Interviewer: The target is a stress-response A/B barrel domain-containing protein from the Terrabacteria group: MLRHVVMFGWKPEVPAEKVREIEDAFRALPARIPQVAAFEWGTDVSVQGFSRGFTHCFVVSFASEADRDGYQAHPDHQAFIALSRPNVAQLLTFDYFTTT

The starting nanobody, numbered sequentially along its chain, is: QVQLVESGGGLVQPGGSLRLSCVASGFTGNAELENWFRQAPGKEREFVAGVDVERGITYYADSVKGRFTVSRDDAKNTVYLQMNSLKPEDTGVYYCKRILPPNNLFLWGQGTQVTVSS

Predicted structure:
Amino acid sequence: MLRHVVMFGWKPEVPAEKVREIEDAFRALPARIPQVAAFEWGTDVSVQGFSRGFTHCFVVSFASEADRDGYQAHPDHQAFIALSRPNVAQLLTFDYFTTT
Amino acid sequence: QVQLVESGGGLVQPGGSLRLSCVASGFTGNAELENWFRQAPGKEREFVAGVDVERGITYYADSVKGRFTVSRDDAKNTVYLQMNSLKPEDTGVYYCKRILPPNNLFLWGQGTQVTVSS
Repeated sequence: MLRHVVMFGWKPEVPAEKVREIEDAFRALPARIPQVAAFEWGTDVSVQGFSRGFTHCFVVSFASEADRDGYQAHPDHQAFIALSRPNVAQLLTFDYFTTT
Repeated sequence: QVQLVESGGGLVQPGGSLRLSCVASGFTGNAELENWFRQAPGKEREFVAGVDVERGITYYADSVKGRFTVSRDDAKNTVYLQMNSLKPEDTGVYYCKRILPPNNLFLWGQGTQVTVSS
């Protein structure tokens, strides 16, 4: 499995309803794009204070790099970027293969 | 051993209707993302319709909007696809794809054939 981890921190002026719109749009990607093999997400509930302003984490999993590349090239993914990017203060992505 | 089983496919004339069902067995919770895809011979699998249960949002491909309706029966752990005004281009194998707890994996059904021809 290839894990594609995406974390967001939003600009201070972004209202909660815009954040919900982005959440809905992100959840639509694994639903509509057949290459997605697994999906989970959540908001930060950590207590140690090391979240660095990130509030949202999405984990999208693929059977291969080709499937991830197809996901990222999909028109719905491009539309998501256009919706989300103006609202993001910081973005982290981290891709890894599961060991077993 | 969770399985998704589609049913309700068949041969129908243009303009006809079919209702597809997708039943999850071996699973006792509610799925949150429930989707229908289809694949015509020689083509890639394409999105048809789906529902985000947690958010109360339904989605339709442009090619089926107004003709197809997705619905669900939580008590039976079943998702339906009502297909009206069927056209020859709707012909293909229809698959359900559902994310199921606790593993957050998408599962695919085996598919059910829909054939729209005179």

Designer: Every structure and binding effect here is computed, not measured.

Interviewer: Assume p.Leu33Val is introduced into the binder in the first round. Is binding predicted to drop?

Designer: Yes, sharply. Leu33, in CDR1, rests against the target's Phe39, and the variant has no reliable pose. Valine is shorter and branches nearer the backbone, so it may lack the reach or shape needed here. The starting design remains the current lead.

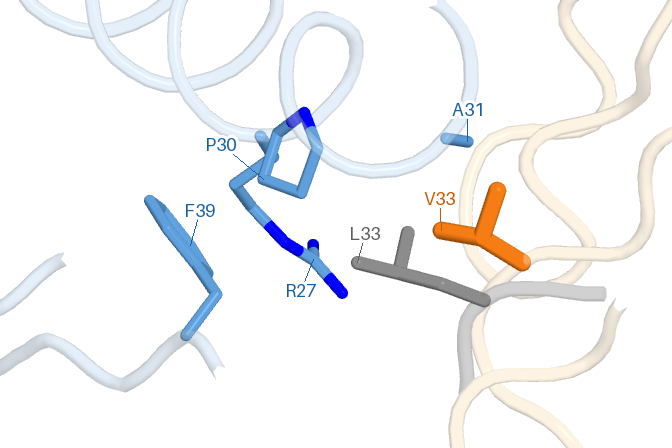
The p.Leu33Val site near the target's Arg27, Pro30, Ala31 and Phe39, with the old side chain gray, the new one orange and target residues blue. Here and below, any dashes link polar atoms that lie close in one sampled model; the description keeps to bonds found in a majority of the models.

Interviewer: Would you expect p.Arg55Asn, p.Asn104Glu and p.Leu105Ile together to loosen the binder's hold?

Designer: Yes, the predicted hold is far weaker, with no dependable placement. Arg55 in CDR2 forms salt bridges with the target's Glu23 and Asp24, which neutral asparagine cannot. In CDR3, Asn104 hydrogen-bonds backbone to backbone with the target's Phe39, while Leu105 only grazes the surface. The lost charge is a plausible cause, but it isn't isolated.

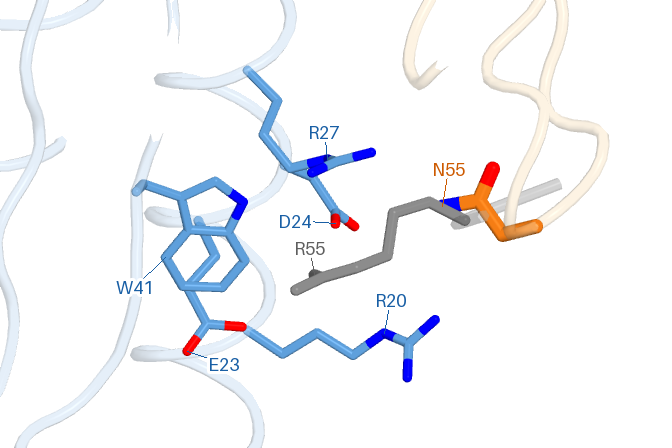
The p.Arg55Asn change, laid onto the earlier pose, with the target's Arg20, Glu23, Asp24, Arg27 and Trp41.

Interviewer: Does the variant with p.Arg55Lys, p.Tyr59Phe and p.Asn104Thr show enhanced predicted affinity over the current lead?

Designer: No, greatly diminished, and its pose is uncertain. Lysine keeps the charge but lacks arginine's flat guanidinium group. Tyr59, a CDR2 residue lying against the target's Ala28, loses its hydroxyl, and threonine adds a branch beside the backbone bond at 104. Any of these could contribute.

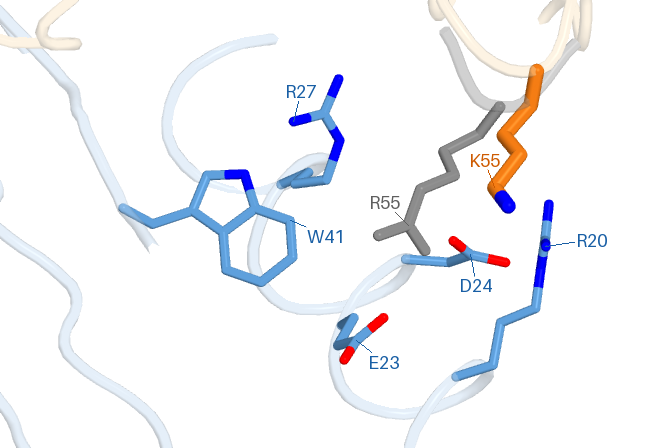
The p.Arg55Lys change, overlaid on the earlier pose, beside the target's Arg20, Glu23, Asp24, Arg27 and Trp41.

Interviewer: Do p.Ile99Leu, p.Leu100Ser and p.Asn104Ser, all in CDR3, reduce predicted affinity?

Designer: No, they raise it, and this becomes the current lead. Leu99 meets the target's Phe39 as isoleucine did, and Ser104 keeps the backbone bond to it while giving up contact with Glu40. Position 100 has no stable contact either way. The binder's Leu33 shifts from Phe39 to the target's Ala31, and its Lys97 loses a bond to the target's Val36. These contacts don't clearly explain the gain.

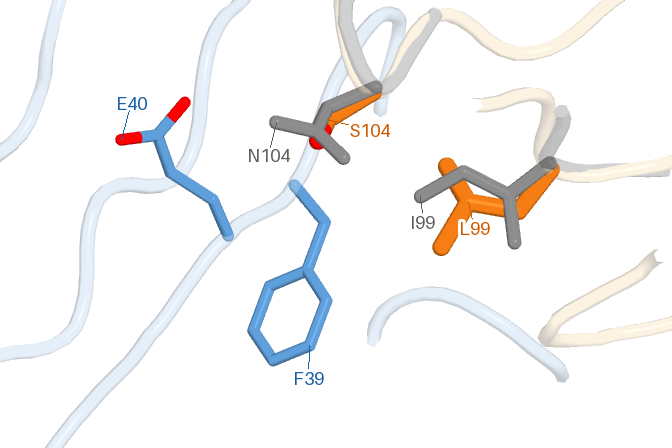
The p.Asn104Ser and p.Ile99Leu changes with the target's Phe39 and Glu40.

Interviewer: True or false: with p.Asp52Gln, p.Arg55Val and p.Phe106Val, the binder is predicted to bind less well than the current lead.

Designer: True, far less well, and no convincing complex emerges. CDR2 gives up the charges that pair Asp52 with the target's Arg27 and Arg55 with its Glu23 and Asp24. CDR3 loses the Phe106 ring that covers the target's Pro30, Val36 and Ala37. I can't apportion the damage.

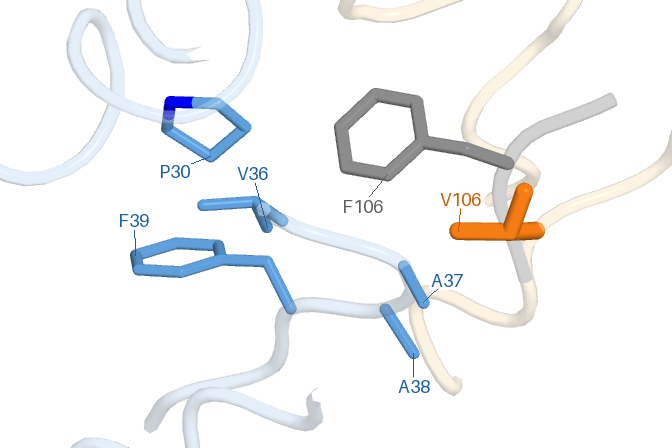
The p.Phe106Val site with the target's Pro30, Val36, Ala37, Ala38 and Phe39.

Interviewer: Assume p.Glu54Asp comes next. Is binding predicted to drop?

Designer: No, it's predicted to stay about level, so the lead is unchanged. Either acid at this CDR2 position forms a salt bridge with the target's Arg27, which suggests some freedom in side-chain length.

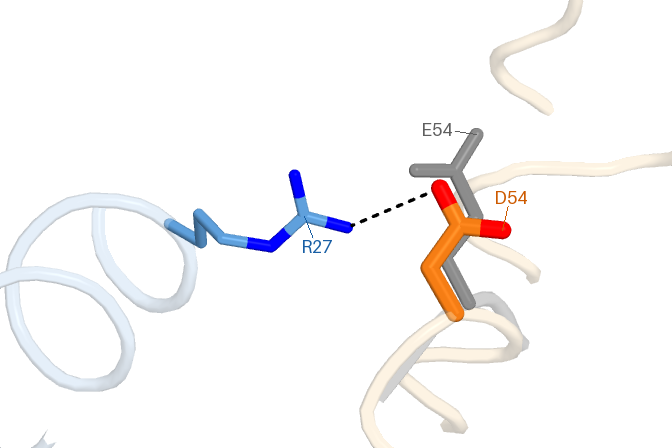
The p.Glu54Asp change beside the target's Arg27.

Interviewer: Would you expect p.Gly29Phe to loosen the hold?

Designer: No, the modelled hold is much the same. Neither residue at this CDR1 position engages the target consistently. The binder's Lys97 and Ser104 gain hydrogen bonds to the target's Val36 and Glu40 respectively, without clear benefit, and the mutation isn't kept.

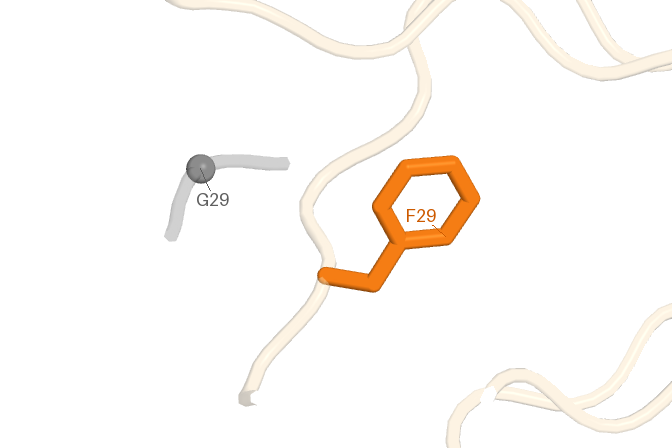
The p.Gly29Phe site, with the old binder laid onto the new pose and no target residue close enough to draw.

Interviewer: Does combining p.Ile57Tyr, p.Lys97Asp and p.Ser104Asp enhance predicted affinity?

Designer: No, it's much diminished, with no trustworthy pose. Lys97, at the base of CDR3, donates a hydrogen bond to the backbone of the target's Pro30, and aspartate would probably repel that carbonyl oxygen. But tyrosine also adds bulk where CDR2's Ile57 meets the target's Asp24, and Asp104 puts an acid near the target's Glu40.

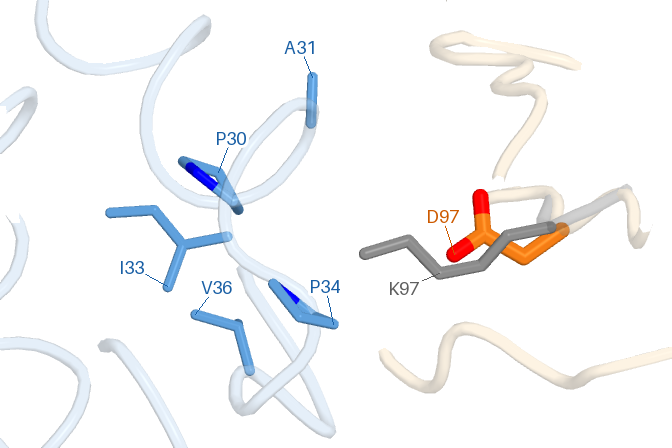
The p.Lys97Asp change, laid onto the earlier pose, with the target's Pro30, Ala31, Ile33, Pro34 and Val36.

Interviewer: Does p.Asp52Gly alone reduce predicted affinity?

Designer: Yes, severely. Glycine loses the salt bridge to the target's Arg27. The binder's Glu54 loses its bridge to Arg27 too, and Arg55 loses those to the target's Glu23 and Asp24. New contacts with the target's Arg27 and Ala31 don't compensate. I infer that Asp52 helps hold CDR2's whole charge network in place.

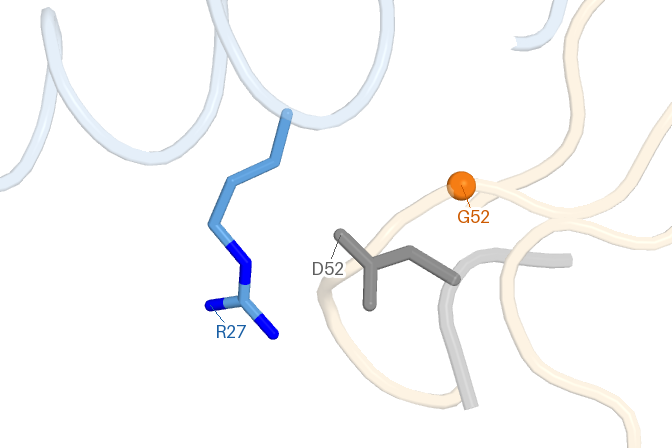
The p.Asp52Gly change beside the target's Arg27.

Interviewer: True or false: with p.Ser104Gly, predicted binding falls below that of the current lead.

Designer: False; it's predicted to bind about as well, and serine stays. Glycine keeps the backbone bond to the target's Phe39, so that link evidently needs no side chain. The binder's Lys97 also regains its bond to the target's Val36.

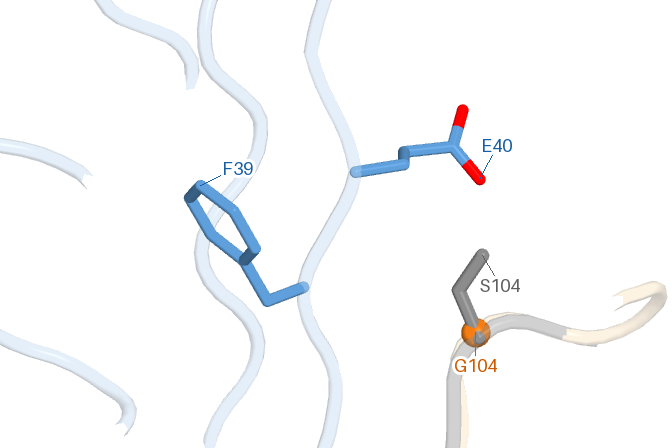
The p.Ser104Gly change with the target's Phe39 and Glu40.

Interviewer: Assume p.Leu33Pro, p.Asn35Gly and p.Asp52Thr are introduced. Is binding predicted to drop?

Designer: Yes, steeply, and the binder finds no settled position. Leu33 and Asn35 in CDR1 both lean on the target's Ala31, and proline and glycine could reshape that stretch. Threonine also removes the charge facing the target's Arg27. The result fits the earlier single losses at 33 and 52.

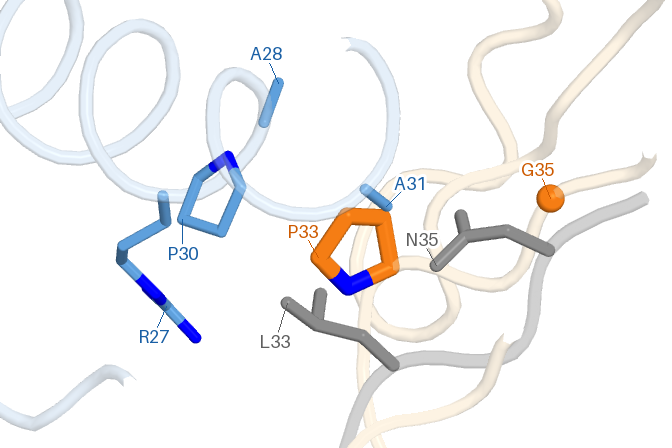
The p.Leu33Pro and p.Asn35Gly changes near the target's Arg27, Ala28, Pro30 and Ala31.

Interviewer: Would you expect p.Asn35Val to loosen the hold?

Designer: No, the predicted hold is essentially unchanged, and the lead stands. Valine sits against the target's Ala31 as asparagine does, so the amide seems dispensable. The binder's Leu33 picks up the target's Pro30, while Lys97 trades Pro30 for the backbone of Pro34 and Val36.

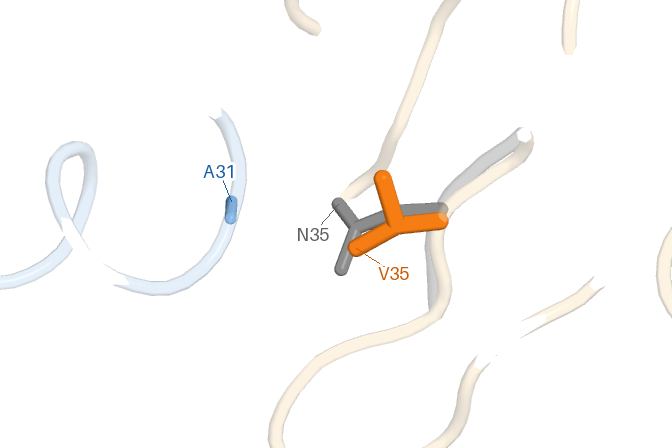
The p.Asn35Val change beside the target's Ala31.

Interviewer: Does the p.Glu32Ile variant show enhanced predicted affinity?

Designer: Yes, and it becomes the current lead. This CDR1 glutamate forms a salt bridge with the target's Arg27 in the starting design, but by now only brushes it, as does isoleucine. The binder's Leu33 gains the target's Pro30, and Lys97 moves its bond from Pro30 to Val36. Similar shifts brought no gain last round, so they don't explain this one. Perhaps shedding an underused charge helps.

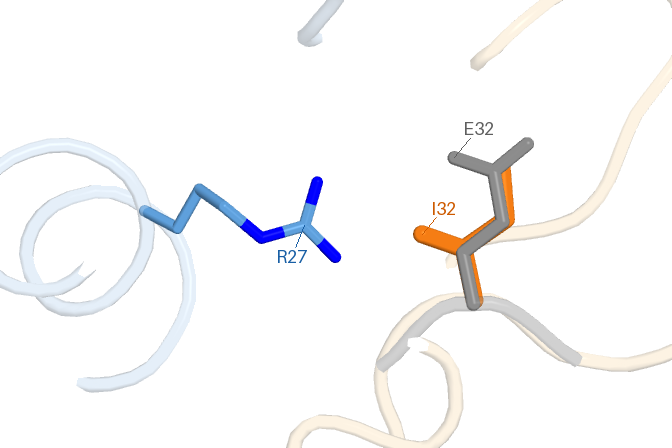
The p.Glu32Ile change near the target's Arg27.

Interviewer: Does p.Pro102Arg reduce predicted affinity?

Designer: No, it leaves it about as is, and isn't carried forward. Neither side chain at this CDR3 position keeps hold of the target. Elsewhere, the binder's Lys97 and Phe106 gain contacts while Leu33 and Tyr59 lose some, with no clear net effect.

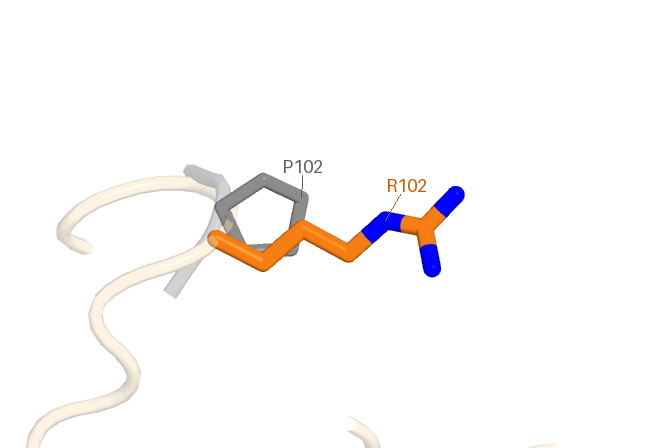
The p.Pro102Arg site, with no target residue close enough to draw.

Interviewer: True or false: with p.Lys97Tyr, p.Leu99Pro and p.Leu105Arg, the binder is predicted to bind less well.

Designer: True, much less well, with no credible pose. Tyrosine replaces the amine that bonds to the backbone of the target's Val36. Proline replaces the leucine against the target's Phe39 and may distort CDR3, while arginine adds charge at a marginal contact. Their separate effects are unknown.

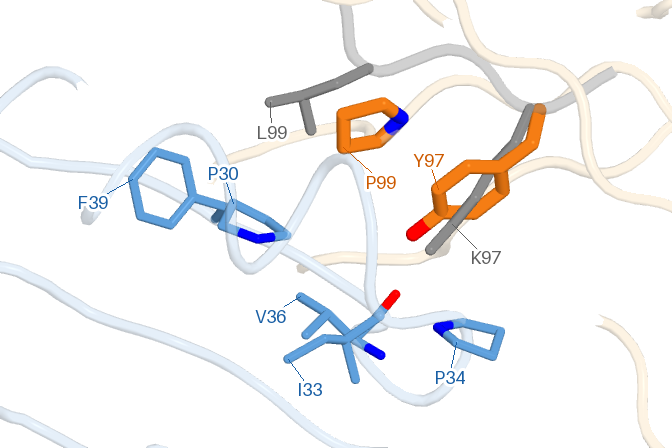
The p.Lys97Tyr and p.Leu99Pro changes, laid onto the earlier pose, with the target's Pro30, Ile33, Pro34, Val36 and Phe39.

Interviewer: Assume p.Ala31Ser, p.Tyr59Arg and p.Pro101Arg are introduced into the binder. Is binding predicted to drop?

Designer: No, it's predicted to rise, giving a new current lead. Tyr59 lies against the target's Ala28 and Ala31. Arginine keeps the Ala28 contact and reaches the backbone of the target's Asp24 with a hydrogen bond. That could explain the gain, although Ser31 in CDR1 and Arg101 in CDR3, which make no lasting contact, may act indirectly.

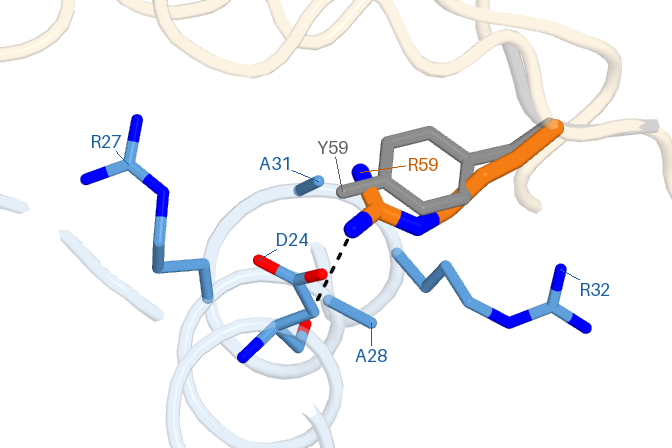
The p.Tyr59Arg change with the target's Asp24, Arg27, Ala28, Ala31 and Arg32.

Interviewer: Would you expect p.Asn35Tyr, p.Arg55Lys and p.Ser104Trp to loosen the hold?

Designer: Yes, the predicted hold loosens greatly, and the pose is unresolved. Large rings at 35 and 104 may crowd the target's Ala31 and Phe39, and lysine may not reproduce arginine's bridges to the target's Glu23 and Asp24. Again, the effects can't be separated, and the lead stays.

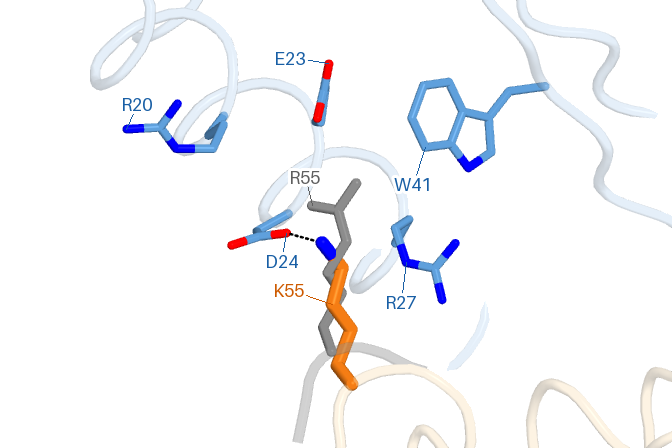
The p.Arg55Lys site with the target's Arg20, Glu23, Asp24, Arg27 and Trp41.

Interviewer: Which design is best overall?

Designer: The current lead, which has a confident modelled interface and is predicted to bind far better than the start. It carries p.Ala31Ser, p.Glu32Ile, p.Tyr59Arg, p.Ile99Leu, p.Leu100Ser, p.Pro101Arg and p.Asn104Ser: QVQLVESGGGLVQPGGSLRLSCVASGFTGNSILENWFRQAPGKEREFVAGVDVERGITRYADSVKGRFTVSRDDAKNTVYLQMNSLKPEDTGVYYCKRLSRPNSLFLWGQGTQVTVSS

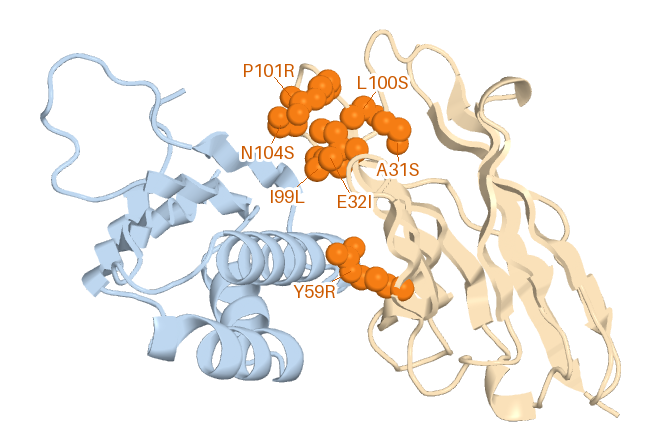
The whole final complex, with the target pale blue, the binder pale orange and side chains that differ from the start as orange spheres.

Interviewer: What does this target want from a binder?

Designer: The predictions favor complementary charges along its helix: Asp52 and either acid at binder position 54 facing the target's Arg27, and Arg55 facing its Glu23 and Asp24. Ile57 and Arg59 extend that contact over the target's Asp24 and Ala28.

Further along, they favor Leu33 against the target's Pro30 and Ala31, a modest side chain at 35, and isoleucine over glutamate at 32. The framework's Phe37, Phe47 and Trp108 supply aromatic cover around the target's Arg32 and Pro34.

In CDR3, they favor Lys97 donating hydrogen bonds to the target's backbone, an aliphatic residue at 99 against its Phe39, and Phe106 over its Pro30, Val36 and Ala37. Backbone bonds from 104 and 106 engage the target's strand, with serine or glycine sufficient at 104.

The clearest things to avoid are shortening Leu33 to valine and stripping away Asp52's side chain. Replacing Arg55, Lys97 or Phe106, or putting acids or bulk at 104, also looks risky, though that evidence comes only from combined mutations.